# A helical minibinder against bacterial TsaE

A phenylalanine in a surface loop is the landmark of this site on TsaE, a bacterial protein involved in making the tRNA modification threonylcarbamoyladenosine. The site also takes in basic loop residues, a short strand and a helical stretch rich in acidic side chains.

Target sequence: MTHTVPPRPTGSSGPTTPTAPTATRQLVLADETATAALAARLAAALEPGMVLWLSGGLGAGKTTLVRGVLRALGHTGKVRSPTFTLLEPYNLVRFPVYHFDFYRFSSADEWRDAGFDEYFRGAGACLVEWPELAGPDLPRADLAIRLGFADDDAERTGDARIAQLDAFGDAGLRCLNAAAAAS

Starting binder, 91 residues: HEPSPEDREAFREFVEEFRRQMRELFERIMRNGGEPRQFYRGMYDFYLRMMRRFEEQFGEDQDELYEELRELYWENKEEYRAEYKRWRAAQ

The structures and effects on binding described here are a prediction model's presumably sensible estimates, and none has been measured.

In the starting design, binder helix 3 lies against that phenylalanine, Phe84, with salt bridges to the target's Lys78 and Arg80 at one end and Glu110 toward the other. Binder helix 2 covers the target's Thr85 and Leu87 and the stretch from Glu110 to Tyr119. Each step edits the parent, meaning the best design so far, and is judged against it.

## Helix 3 and its charged flanks

Step 1 changes binder tryptophan 74 to methionine, and the modelled interface deteriorates. Methionine still touches the target's Phe84, but binder Glu71 loses contact with that ring, and binder Tyr73 with the target's Thr85. The broad, rigid indole may seat this part of the helix in a way that a flexible chain cannot.

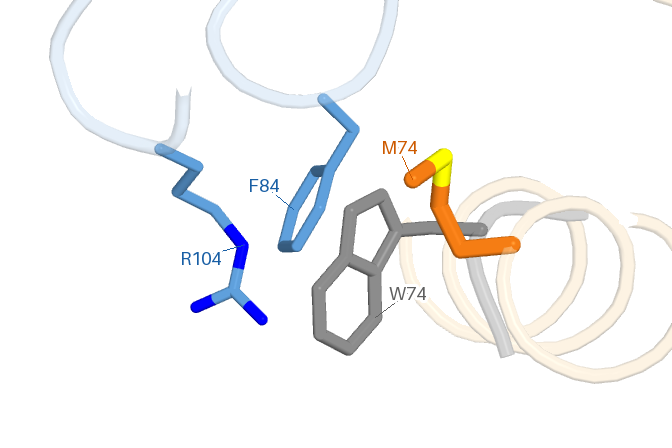
Tryptophan 74 to methionine near the target's Phe84 and Arg104, with the old side chain in gray, the new one in orange and target residues in blue. Dashes in these pictures mark polar contacts in a single prediction; the description keeps to bonds found in a majority of the models.

Step 2, lysine 77 to aspartate, is expected to reduce affinity. The reversed charge trades a salt bridge with the target's Glu110 for one with its Arg104, while binder Arg81 and Lys85 take over at Glu110. However, binder Tyr44 and Arg70 lose their hydrogen bonds to the target backbone, and Glu71 leaves the target's Phe84. The new ion pairs apparently do not make up for the disturbed fit.

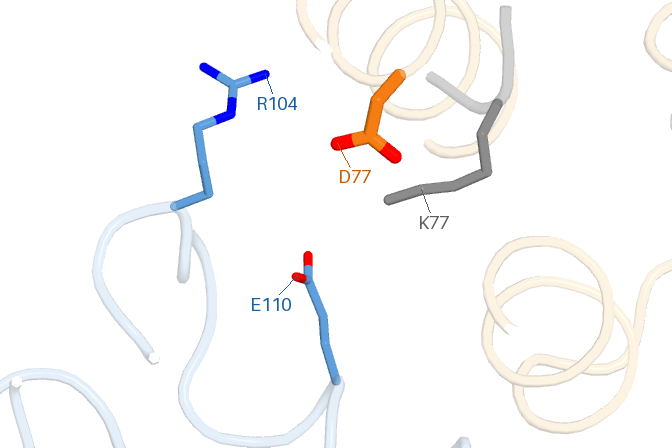
Lysine 77 to aspartate, with the target's Arg104 and Glu110.

Step 3 combines glutamate 55 to glutamine, aspartate 63 to lysine and lysine 77 to histidine. The modelled interface deteriorates sharply, and the binder can no longer be placed reliably. In the parent, Asp63 pairs with the target's Lys78 and Arg80, Lys77 pairs with its Glu110, and Glu55 only grazes Arg80. A lysine facing two basic residues is a plausible source of repulsion, though the edits cannot be separated.

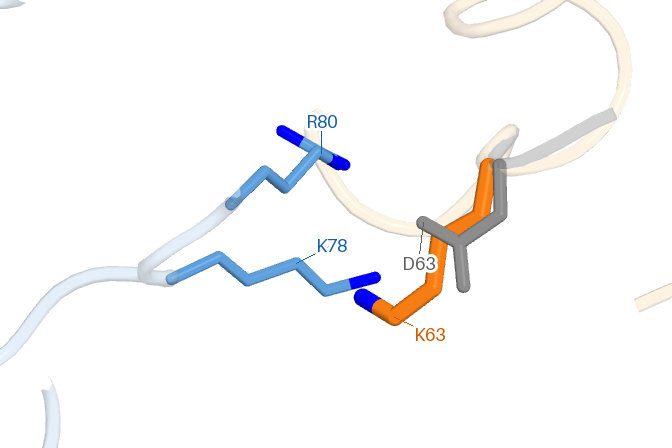
Aspartate 63 to lysine beside the target's Lys78 and Arg80, with the variant laid onto the parent's pose.

## The central strand and neighbouring loops

In step 4, tyrosine 44 to isoleucine, the modelled interface deteriorates. This helix 2 tyrosine rests against the target's Thr85, Leu87 and Phe116 and hydrogen-bonds to the Leu87 backbone. The shorter, branched isoleucine reaches only Phe116. Binder Arg41 shifts its contacts toward the target's Gly115, Glu118 and Tyr119, which seems a poor substitute for a hold on the strand.

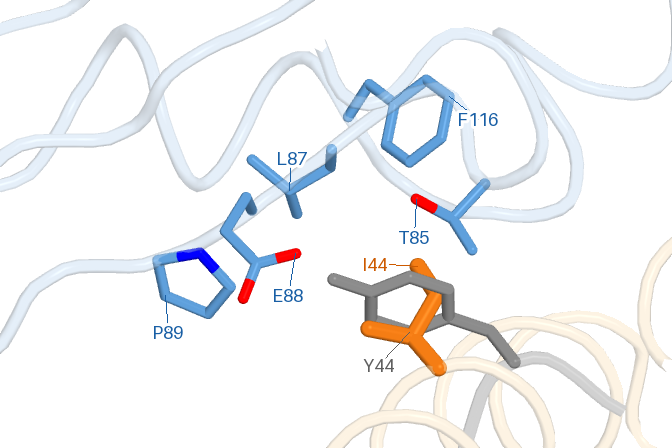
Tyrosine 44 to isoleucine among the target's Thr85, Leu87, Pro89 and Phe116.

Step 5 takes arginine 81 to asparagine and leaves predicted affinity about the same. A hydrogen bond to the target's Ser107 gives way to a faint contact with Glu110, and binder Arg37 gains contact with the target's Ala114. The lost bond probably contributes little, as is common where water competes for polar groups. The edit is not kept.

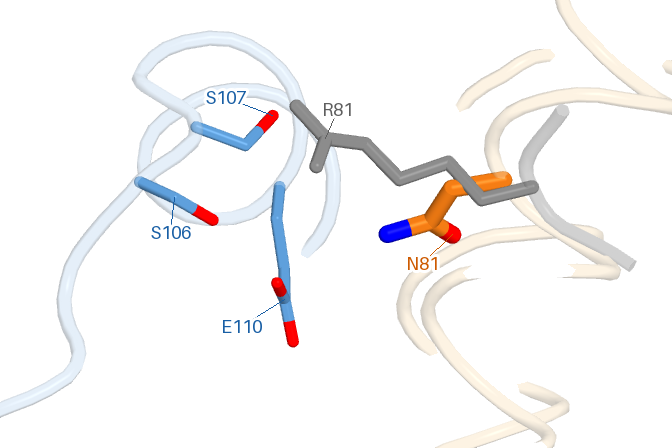
Arginine 81 to asparagine near the target's Ser106, Ser107 and Glu110.

Step 6 brings together tyrosine 47 to threonine, tyrosine 66 to aspartate and arginine 70 to tyrosine, a set expected to reduce affinity. Thr47 scarcely reaches the target's Thr85, where the tyrosine rested. Asp66 replaces packing against the target's Arg80 with a salt bridge, and Tyr70 stays on Phe84 but lacks arginine's hydrogen bond to the Ser81 backbone. These losses may outweigh both the new ion pair and the relief of a like-charge contact between binder Glu78 and target Glu110.

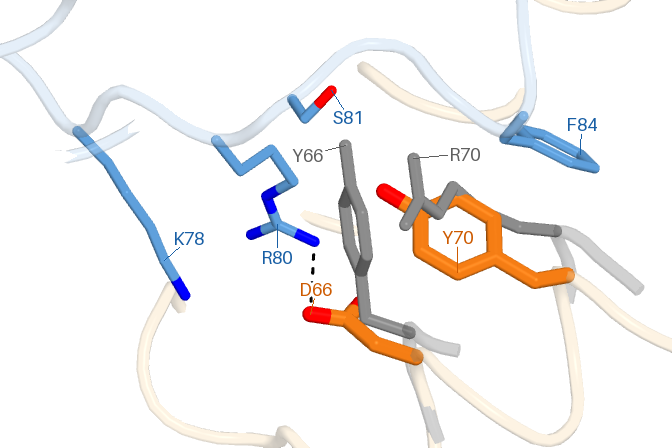
Arginine 70 to tyrosine and tyrosine 66 to aspartate near the target's Lys78, Arg80, Ser81 and Phe84, with the parent laid onto the new pose.

With step 7, tyrosine 44 to arginine, arginine 70 to alanine and glutamate 71 to arginine, the modelled interface deteriorates. Arg44 touches the target's Leu87 and hydrogen-bonds to its Tyr119 in place of binder Arg41, but gives up Thr85, Phe116 and the strand backbone. Ala70 keeps contact with the target's Phe84 without bonding to Ser81, and Arg71 only brushes the ring. The lost backbone bonds are a possible cause, but no edit is isolated. The starting design remains the parent.

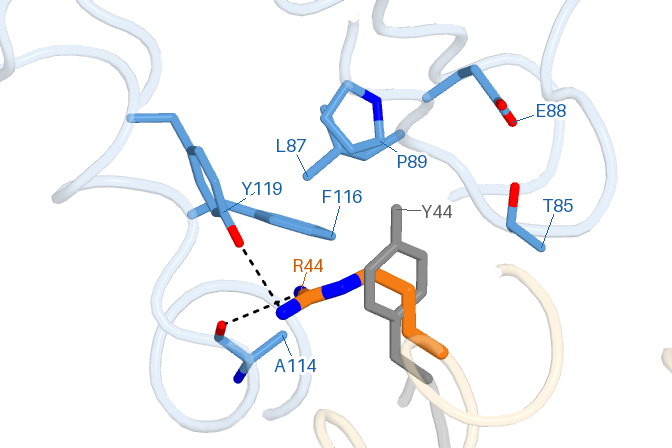
Tyrosine 44 to arginine, with target residues including Thr85, Leu87, Phe116 and Tyr119.

## Both helices around Phe84 and Thr85

Step 8 combines tyrosine 40 to phenylalanine, tyrosine 47 to serine and lysine 85 to tyrosine, and the modelled interface improves. Phe40 lies against the target's Glu110, Asp113 and Ala114 just as tyrosine did, and binder position 85 has no stable contact before or after. Position 47 switches from the target's Thr85 to Phe84, while binder Leu48, Met51 and Arg37 gain contacts with Thr85, Phe84 and Gly115, respectively. Helix 3 gives up some contacts, including Arg70's bond to the target's Ser81.

Removing the bulky ring at 47 may let helix 2 settle closer to the loop, although the credit belongs to the set. All three edits are carried forward.

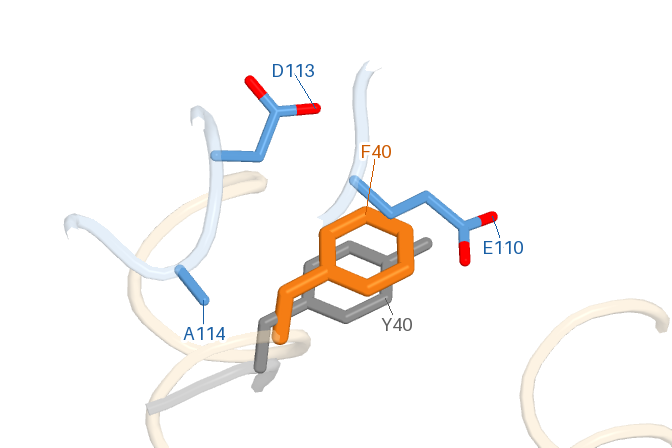
Tyrosine 40 to phenylalanine against the target's Glu110, Asp113 and Ala114.

Step 9, arginine 70 to phenylalanine, is expected to reduce affinity. In the new parent, Arg70 lies against the target's Thr83 and Phe84 and hydrogen-bonds to Thr83, despite the nearby positive charge of target Arg104. Phenylalanine keeps the packing and extends it to Arg104, but cannot make the hydrogen bond. That bond seems to be worth more than removing the repulsion.

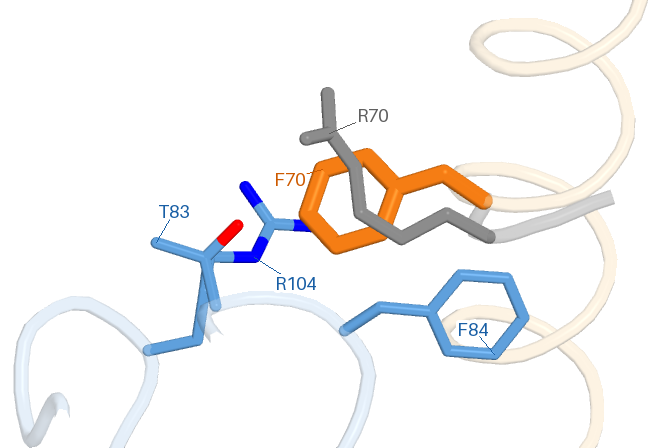
Arginine 70 to phenylalanine beside the target's Thr83, Phe84 and Arg104.

In step 10, proline 5 to glutamate, tyrosine 44 to tryptophan and serine 47 to asparagine, the modelled interface deteriorates. Position 5 makes no lasting target contact. Trp44 keeps the bond to the target's Leu87 backbone but exchanges Thr85 for Pro89, and Asn47 leaves Phe84 and only skims Thr85. The contacts that binder Arg37, Leu48 and Met51 gained in step 8 disappear, and the older helix 3 contacts return. Extra bulk at 44, 47 or both may push the binder back toward its earlier seating.

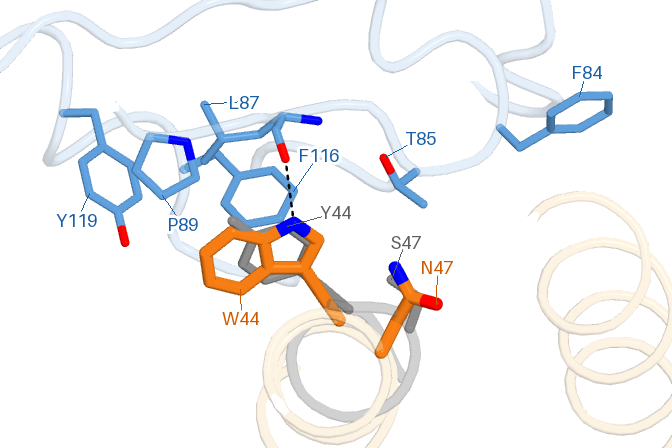
Tyrosine 44 to tryptophan and serine 47 to asparagine, with target residues including Phe84, Thr85, Leu87 and Pro89.

## The strand and the charged rim

Step 11 changes tyrosine 44 to methionine, arginine 52 to methionine and arginine 81 to tyrosine, and is expected to reduce affinity greatly. The prediction gives no trustworthy arrangement from which to read new contacts. The edits remove the parent's Tyr44 bond to the strand, along with the salt bridges from Arg52 to target Glu88 and from Arg81 to target Glu110. Losing anchors on both helices at once may explain the size of the effect.

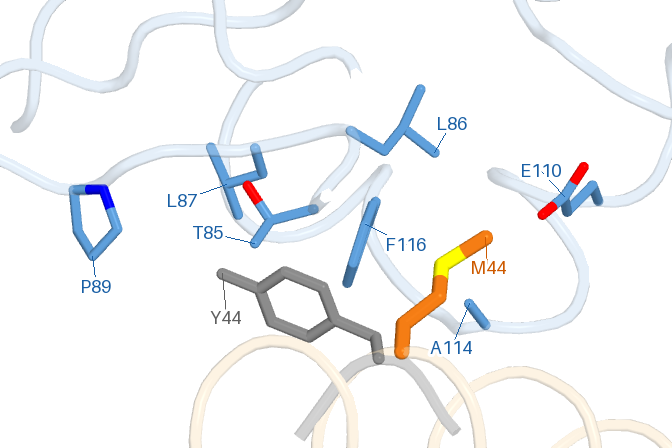
Tyrosine 44 to methionine, with target residues including Thr85, Leu87, Pro89 and Phe116.

After step 12, glutamate 60 to aspartate, the modelled interface is essentially unchanged. Either version of this binder loop residue touches the target's Lys78 and uses its own backbone to hydrogen-bond to Lys78 and Arg80, which probably explains why side-chain length matters little. The parent keeps glutamate.

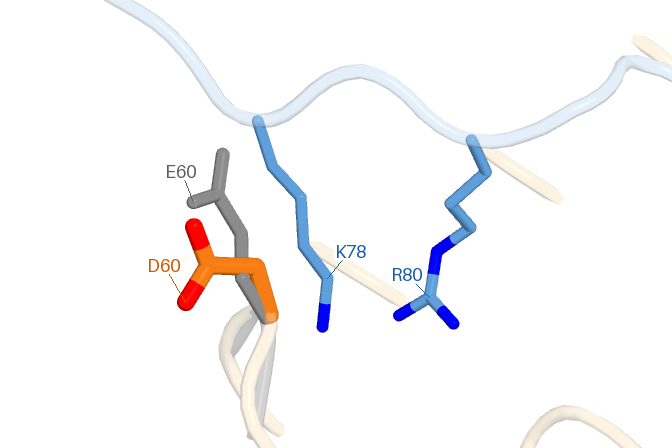
Glutamate 60 to aspartate beside the target's Lys78 and Arg80.

Step 13, methionine 51 to lysine, is expected to enhance affinity. Lysine preserves methionine's contacts with the target's Phe84 and Thr85 and adds a salt bridge to Glu88. Binder Glu60 also gains a hydrogen bond to the backbone of target Lys78. Lysine appears to suit this border, with a hydrocarbon stem for the loop and a charged tip for the acidic strand residue. The edit is carried forward.

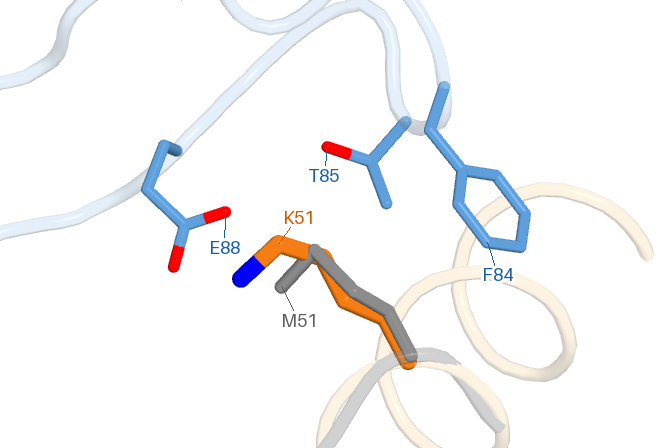
Methionine 51 to lysine, with the target's Phe84, Thr85 and Glu88.

Step 14 combines asparagine 32 to aspartate, glutamate 35 to aspartate and tyrosine 44 to phenylalanine, and the modelled interface deteriorates. Positions 32 and 35 have no consistent target contact in either form. Phe44 still rests on the target's Thr85, Leu87 and Phe116 but has no hydroxyl for the Leu87 backbone. That is the visible loss, though this step alone cannot exclude indirect effects of the other edits.

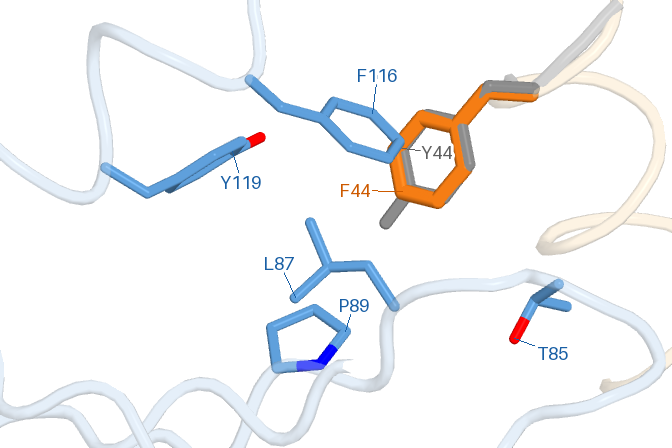
Tyrosine 44 to phenylalanine among the target's Thr85, Leu87, Pro89, Phe116 and Tyr119.

Step 15 makes the edit tyrosine 44 to phenylalanine alone, and it is expected to reduce affinity. The ring contacts again survive while the bond to the target's Leu87 backbone is lost. Because only the hydroxyl differs, this is the clearest evidence that the hydrogen bond matters.

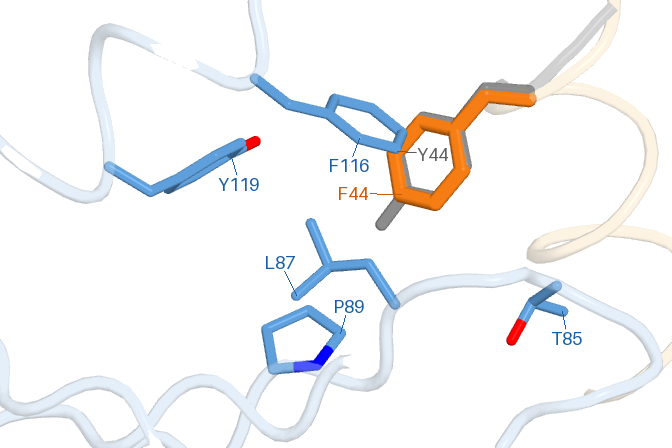
The single edit tyrosine 44 to phenylalanine, with target residues including Thr85, Leu87 and Phe116.

## The whole interface

The best design comes from step 13 and carries tyrosine 40 to phenylalanine, tyrosine 47 to serine, methionine 51 to lysine and lysine 85 to tyrosine. Its modelled interface is greatly improved over the start and is predicted with confidence.

Final binder: HEPSPEDREAFREFVEEFRRQMRELFERIMRNGGEPRQFFRGMYDFSLRMKRRFEEQFGEDQDELYEELRELYWENKEEYRAEYYRWRAAQ

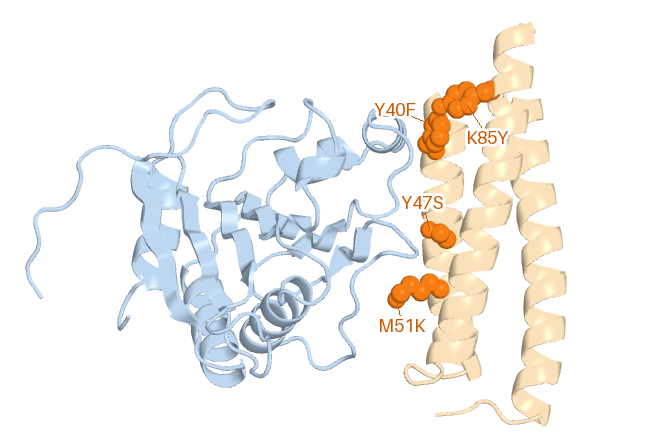
The final complex, with the target in pale blue, the binder in pale orange and side chains that differ from the start as orange spheres.

On helix 2, the predictions favor tyrosine at 44, with its ring against the target's Thr85, Leu87 and Phe116 and its hydroxyl on the strand backbone. Every variant that replaces it fares worse. They also favor lysine at 51, which combines loop packing with a salt bridge to target Glu88. A small serine at 47 and phenylalanine at 40 are supported only as part of a set with Tyr85.

On helix 3, they favor tryptophan over methionine at 74 and a hydrogen-bonding arginine at 70, both facing the target's Phe84 loop. The favored designs also match the surrounding charges, with Asp63 opposite the target's Lys78 and Arg80, Arg52 opposite its Glu88, and Lys77 opposite its Glu110, though of these only position 77 is tested alone. Aspartate is tolerated at 60, as is asparagine at 81 in the starting design. The predictions argue against reversing the matched charges, removing several anchors together, or giving up hydrogen bonds to the target's loop and strand for extra packing or a new salt bridge.